Our target is the endoribonuclease Nob1 from Nitrososphaerota, possibly a single domain of it: MDFRILDASAFYAGVPFRSSSDCYTTSLVYDEIKHIKKNHDALGTLLETNRLKIREPDTNSTKAAAEAAKNTGDYPQLSKQDLSVIALGIELDGEIISDDFAISNVARNLGLKISPIMTQGIKDVGKWVHYCPGCKTNHESGKECPICATPLKRKLLKKQ

Our starting design is a minibinder of 64 residues: SISMELTDLQYRIQHAVRMAYKAEHRRLKQNGDDEEAEELKELFYETMEMIIDIFEALLDAVNQ

Predicted complex (target, then binder):
Amino acid sequence: MDFRILDASAFYAGVPFRSSSDCYTTSLVYDEIKHIKKNHDALGTLLETNRLKIREPDTNSTKAAAEAAKNTGDYPQLSKQDLSVIALGIELDGEIISDDFAISNVARNLGLKISPIMTQGIKDVGKWVHYCPGCKTNHESGKECPICATPLKRKLLKKQ
Amino acid sequence: SISMELTDLQYRIQHAVRMAYKAEHRRLKQNGDDEEAEELKELFYETMEMIIDIFEALLDAVNQ
């Protein structure tokens, strides 16, 4: 099982909403993200469907993350949220998804997998369409469904 | 597409704002300015909400 561990910026980039893979994050990252009102319903859906899982790193992994960050000199540039992501990476032997140079540097020092956010499905291999949530139809354009007048939402069609 | 370019721009702006916030929040905490750090955190959340609102409006306009 591959554990993909998201930093806060990955949520702003929409990684968990576009990715077909299950994602993990920490309660500290989630606490930051849940304060953003616009994300509330989408985050709830991800949690209900187990597409996003929240894990608290253990004490030993938390200490190891802090020690590694001090050893690389990156500790002053890392938030509590950032350190918790590194700690969870240690605990789960997971892949950290982040564009933060300090997180990346510490992860490499620890031998953890690190990948940029731009490689996580931001590249569009599908097509943007206008989706009617009322009748579940896709349309090329428009603000309202031509069938039921429900406001259309933008949806990215990806090959499954 | 213009919609995908706007989404990418939104992400880059939010990422940059978060990096600046982290640096200043840590400086305030290291100086013992806990009240100021809390105020900055609230401003950060308000800023992120505003960015989301702006780009929602731009995306809506582009998709007409």

The site we are looking at on Nob1 is largely helical and chemically mixed. It has small and aromatic side chains at A8, S9, Y12, A13 and F17, and acidic ones at E32, D82, D99 and D100. It also takes in the stretch from H35 to N39, where a hydrophobic isoleucine precedes two lysines.

Every structure and outcome here is a prediction, with no measured affinity behind it. The binder has two helices, and each step makes one change to the current lead, meaning the best design so far. The starting design has no reliable placement on the target, so at first we cannot say what its residues touch.

We begin in the binder's first helix with Y11->N, which trades an aromatic ring for a small amide. The change is disfavored by the calculation. The variant has no reliable placement either, so there are no contacts to explain the result.

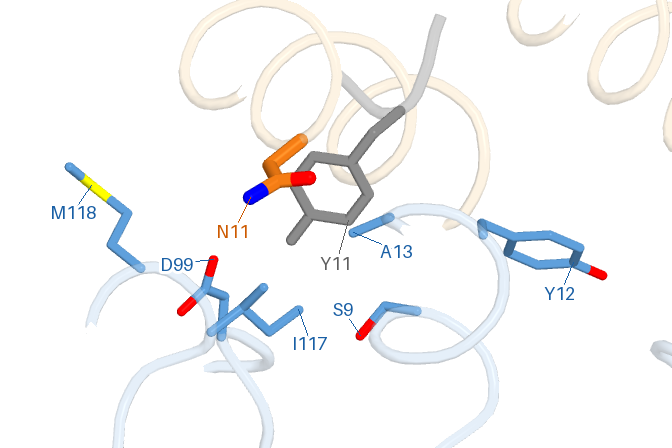
Y11->N with target S9, Y12, A13 and D99, showing the old side chain in gray, the new one in orange and target residues in blue. Here and below, any dashes link polar atoms that lie close in one sampled model; the discussion ignores those that don't recur across predictions.

In the second helix, Y45->R replaces another tyrosine, its partners unknown, with a long, positively charged side chain. This too is disfavored, and the binder's position stays uncertain.

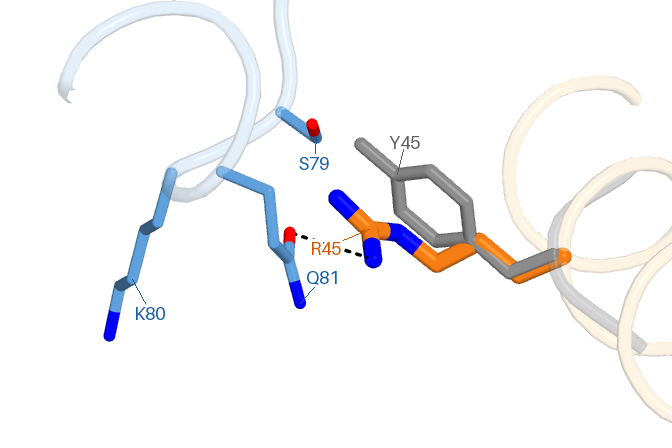
Y45->R with the two binders superimposed, near target S79, K80 and Q81.

Further along that helix, E56->L swaps an acid for a hydrophobic side chain. The calculation disfavors it. Leucine generally suits a helix, but without a dependable model of the complex we cannot tell what it faces.

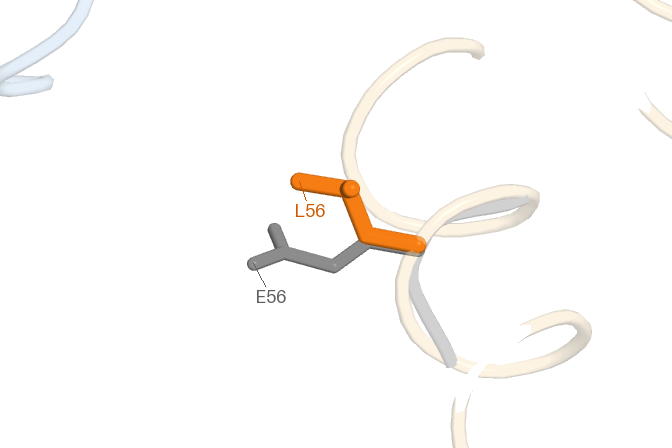
E56->L with the binders superimposed and no target residue near enough to draw.

Back in the first helix, R18->K keeps the positive charge while exchanging a guanidinium group for an amine. It comes out disfavored, with no trustworthy interface to tell us why.

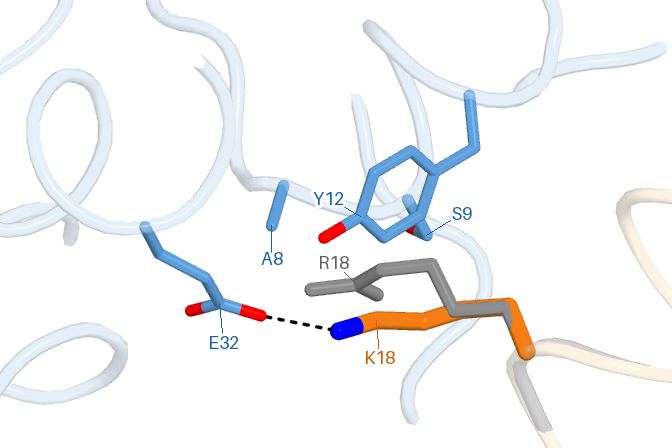
R18->K in an overlay of the binders, with target A8, S9, Y12 and E32.

We return to binder position 11 with Y11->K, putting a flexible, charged chain in place of the ring. Like asparagine, lysine is disfavored and leaves the placement unresolved. The ring may offer something that both polar replacements lack.

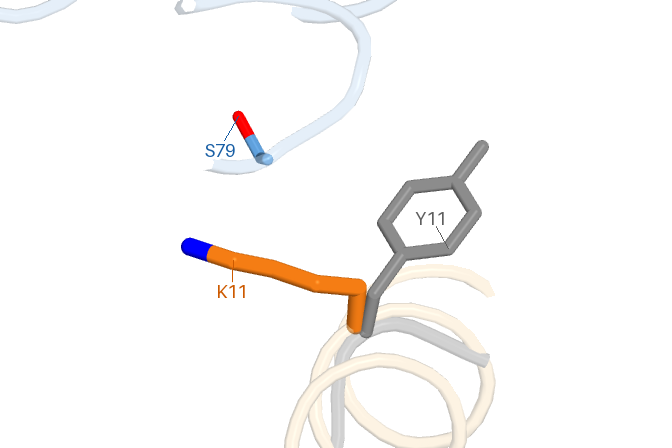
Y11->K in an overlay of the binders, beside target S79.

Near the binder's C-terminus, D60->W turns a small acid into a bulky aromatic residue. The calculation is essentially indifferent, so the starting design remains the current lead. The tryptophan finds no consistent partner on the target, which may be why it matters so little.

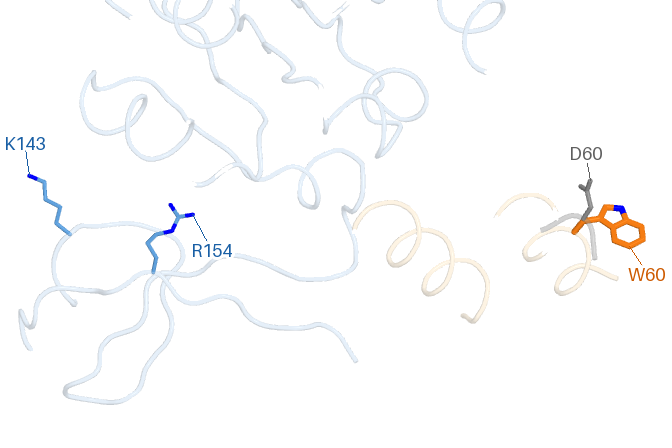
D60->W with target K143 and R154.

Next, K22->A trims a lysine of the first helix, its contacts still unknown, to a methyl group. The result is disfavored. Neither version docks convincingly, so the cause remains open.

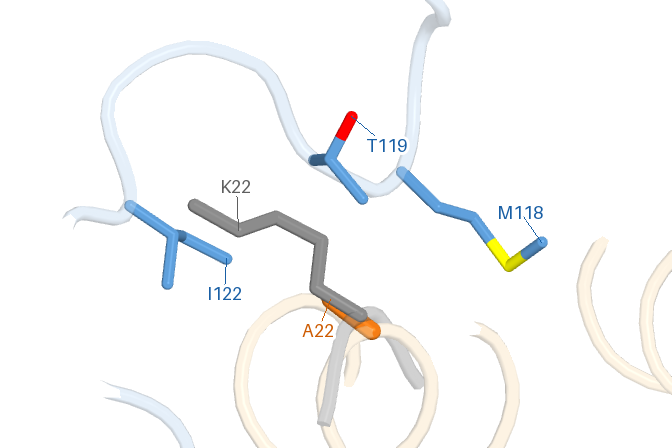
K22->A with the binders superimposed, near target M118, T119 and I122.

With E56->D, we keep the negative charge and shorten the side chain by one carbon. The calculation disfavors this, and the placement is still unsettled. Aspartate is a poorer helix former than glutamate, but that would not account for the leucine result at the same position.

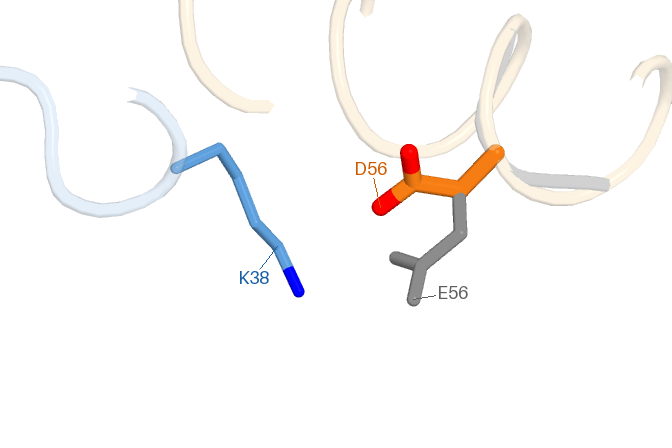
E56->D with the binders superimposed, near target K38.

Q30->N makes the same one-carbon cut in an amide, late in the first helix, where we again have no contacts to go on. This change is favored by the calculation and gives us a new current lead. Binder N30 holds no steady contact with the target, so its own interactions do not explain the gain. We do now have a modelled interface to read, and we carry N30 forward.

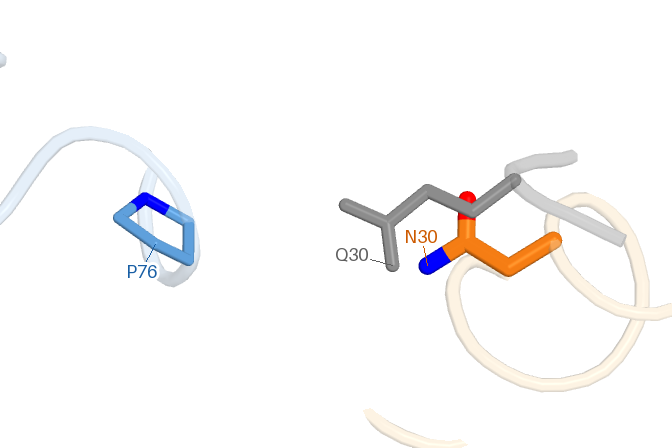
Q30->N beside target P76.

In that interface, binder Y45 rests against target H35 and I36. Y45->L keeps a hydrophobic side chain there but removes the ring and its hydroxyl. It is strongly disfavored, and the binder no longer has a reliable placement. Leucine probably lacks the reach and the flat surface that tyrosine presents to this patch.

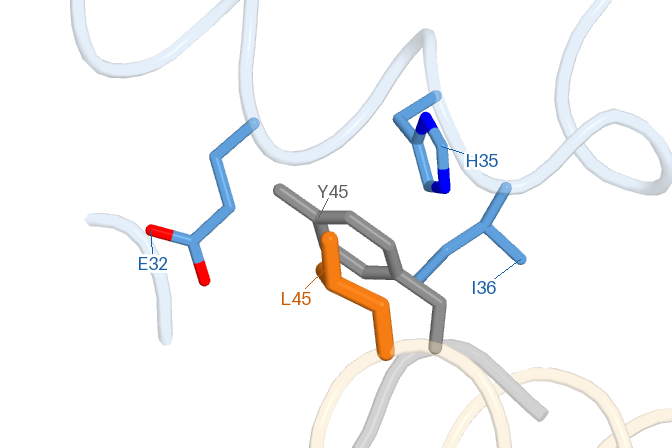
Y45->L with target E32, H35 and I36.

Binder Q14 lies against target Y12, and Q14->Y offers that ring an aromatic neighbor. The calculation disfavors the change, and the docking becomes uncertain. A rigid ring may be harder to accommodate here than a flexible glutamine.

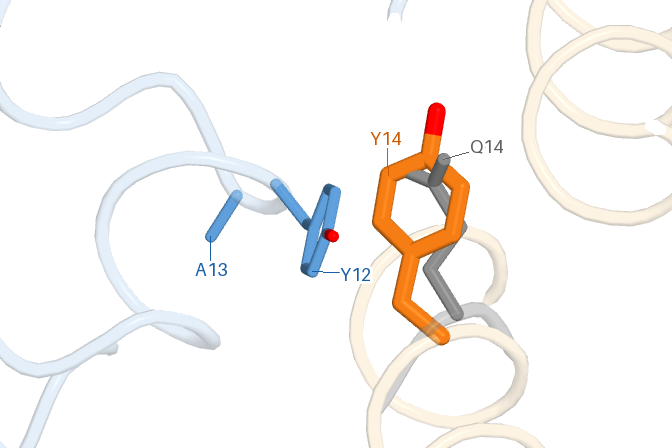
Q14->Y next to target Y12 and A13.

Now K22->A comes up again, this time in the design carrying N30. Here the lysine forms salt bridges with target D82 and D100, hydrogen-bonds to the backbone of Q77 and touches S79. Alanine is heavily disfavored, leaving no dependable arrangement of the complex. The likely reason is that a methyl group can neither reach those aspartates nor complement their charge.

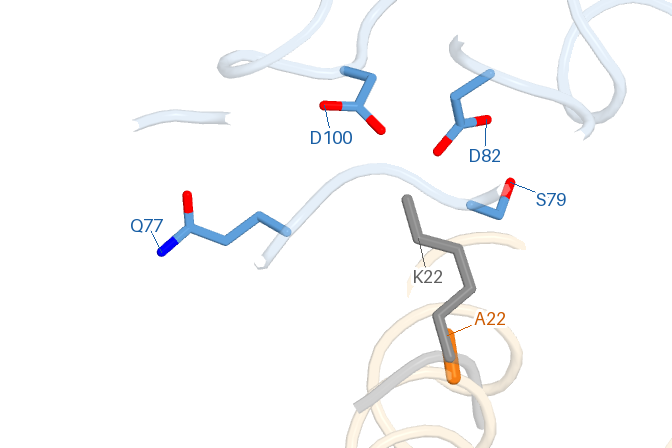
K22->A overlaid on the earlier complex, with target Q77, S79, D82 and D100.

Binder E49 leans on target I36 and hydrogen-bonds to the backbone of target K37. E49->L makes this side chain purely hydrophobic. By a wide margin the calculation disfavors it, and confidence in the placement is lost. Leucine could in principle sit against an isoleucine, but its side chain cannot accept a hydrogen bond, which suggests that the polar tip matters.

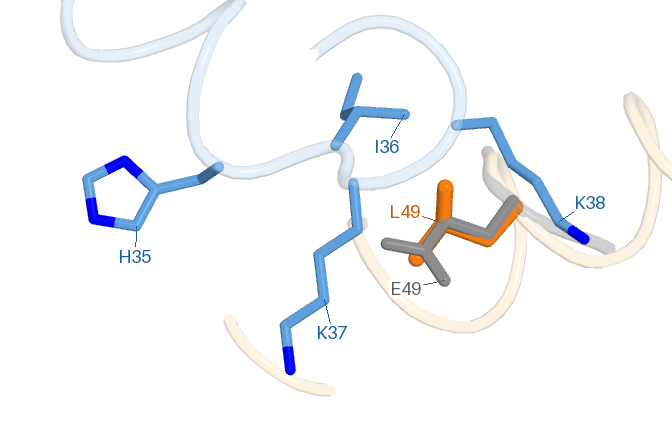
E49->L overlaid on the earlier complex, with target H35, I36, K37 and K38.

About one helical turn along, binder I52 touches target K38, and I52->Y puts a larger, aromatic group there. This is also strongly disfavored. We have no reliable contacts for the tyrosine, though crowding beside the target lysine is a plausible cause.

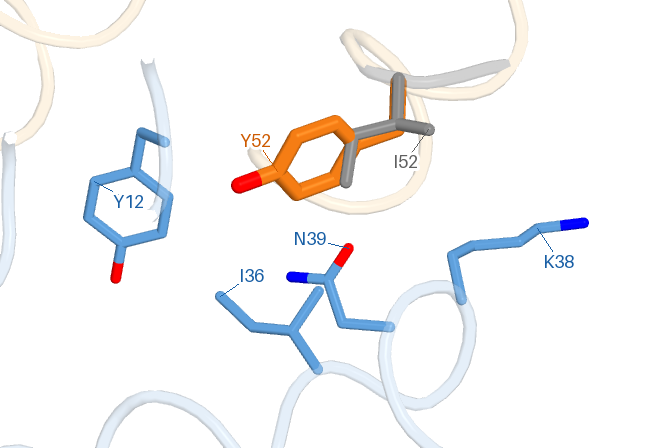
I52->Y overlaid on the earlier complex, with target Y12, I36, K38 and N39.

Binder M19 only grazes target D100. M19->H brings a polar ring, capable of hydrogen bonding, to that spot. The change is sharply disfavored, and the binder loses its defined position. So faint a contact does not explain so large an effect, though histidine's shape or lower helix propensity might contribute.

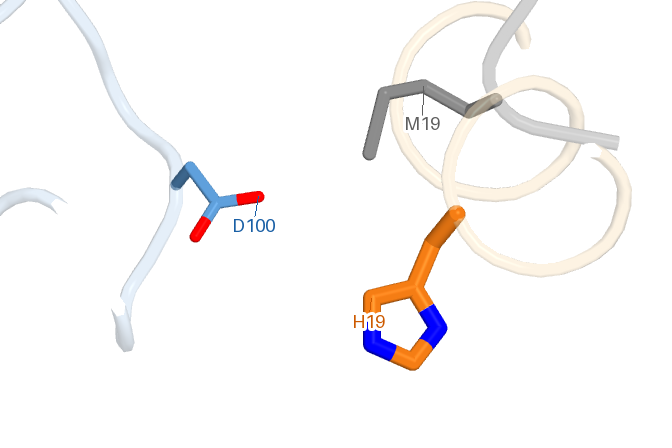
M19->H beside target D100.

Binder R18 has several partners: it lies against target A8, Y12 and E32, and forms salt bridges with E32 and D82. R18->Y replaces it with a neutral aromatic residue. The calculation strongly favors this, and Y18 joins N30 in the current lead.

The binder shifts on the target, with the new ring settling against target A8, S9 and Y12, while binder M19 now packs against target D99. The arginine's salt bridges are gone, so we can infer that the ring's fit and the adjusted placement outweigh them. Burying a charge carries a cost in lost hydration, which salt bridges do not always repay.

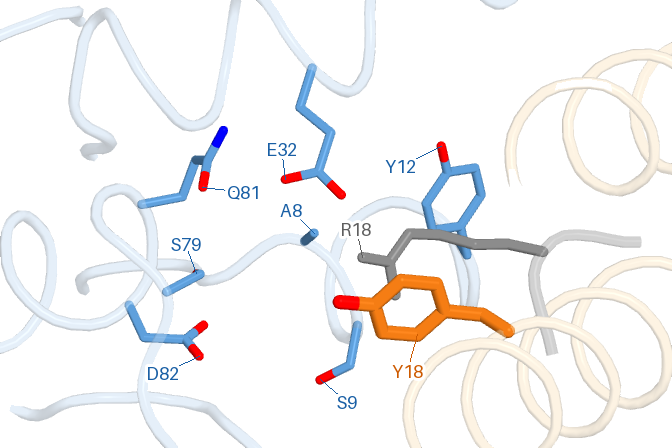
R18->Y among target A8, S9, Y12, E32 and D82.

In the second helix, binder M48 sits against target Y12 and I36. M48->I substitutes a shorter, branched hydrophobic side chain. It is favored, so the current lead now carries Y18, N30 and I48. Isoleucine touches the same target residues, so the partners alone do not explain the gain. It may fill the space more neatly, or have less flexibility to lose.

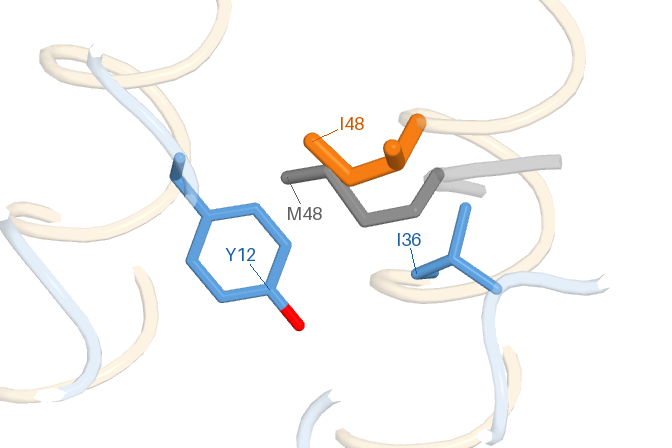
M48->I against target Y12 and I36.

In this design, binder K22 still pairs with target D82 and D100. K22->V gives it a short, branched, uncharged replacement, which the calculation strongly disfavors. The binder adopts a different placement, where valine merely brushes target D99 and M118. As with alanine, the loss of a long, positive side chain is the likely cause.

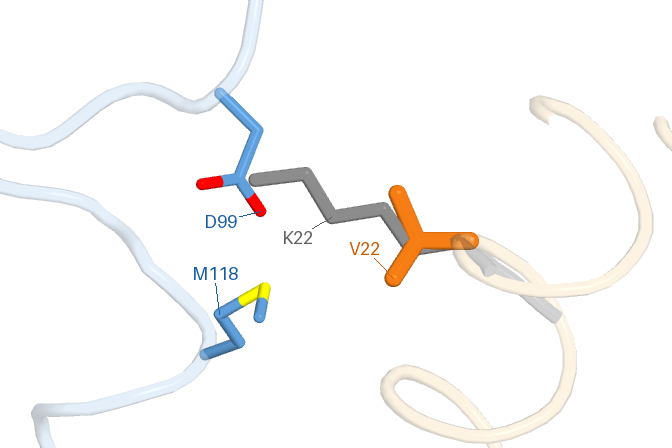
K22->V with the binders superimposed, near target D99 and M118.

Y18->E puts an acid where the binder's ring meets target A8, S9 and Y12. The change is heavily disfavored. Glutamate hydrogen-bonds to target S9 and still touches S9 and Y12, but there are losses elsewhere: binder Q14 no longer packs against target Y12, nor binder H15 against target S9, and binder K22 loses its salt bridge to target D82. The ring seems to support its neighbors' contacts, and a negative charge may sit poorly near the target's acids.

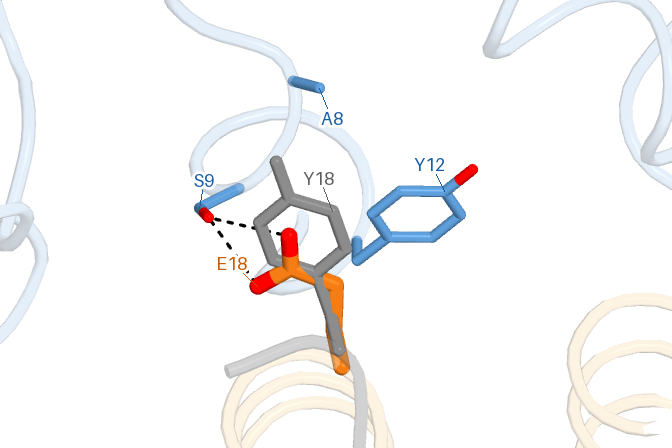
Y18->E with target A8, S9 and Y12.

The best design overall is therefore R18->Y + Q30->N + M48->I, which the calculation strongly favors over the start: SISMELTDLQYRIQHAVYMAYKAEHRRLKNNGDDEEAEELKELFYETIEMIIDIFEALLDAVNQ

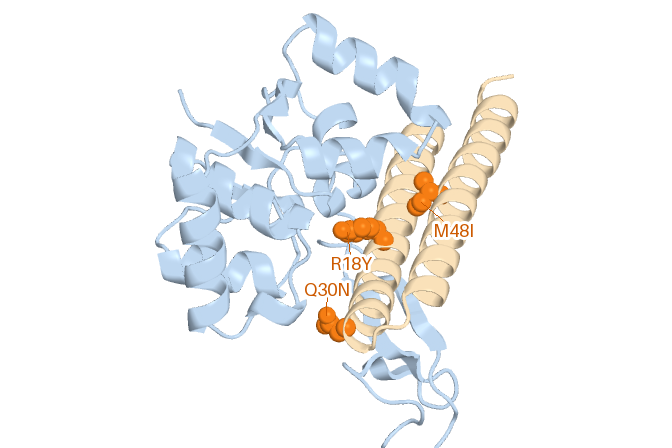
The whole final complex, with the target in pale blue, the binder in pale orange and the side chains that differ from the start as orange spheres.

So what does this target want from a binder? On the first helix, the predictions favor tyrosine at position 18, against target A8, S9 and Y12, over the charged residues tried there. They favor lysine at 22 to reach target D82 and D100, glutamine at 14 against target Y12 and its backbone, and methionine at 19 beside target D99. Asparagine is preferred at 30, and in the final model it hydrogen-bonds to the backbone of target P76, although that bond is not steady when the change is first made.

The same helix lays Y11 across target A13, G14, F17 and R18. Binder T7 and D8 also meet the target's R18, and binder H15 hydrogen-bonds to target D99, but no step tests those three positions.

On the second helix, the predictions favor a compact hydrophobic residue, isoleucine, at 48 against target Y12 and I36, and again at 52 against target K38. Positions 45 and 49 appear to need side chains that both pack and hydrogen-bond: tyrosine reaching target E32, and glutamate reaching the backbone of target K37 and K38. Binder F44 on target Y12 and the salt bridge from binder D53 to target K38 complete this face, both untested.

The predictions argue against shortening and neutralizing binder K22, placing an acid at 18, adding rings at 14, 19 or 52, and substituting leucine at 45 or 49. They favor hydrophobic packing around target Y12 and I36, flanked by polar side chains long enough to reach their partners.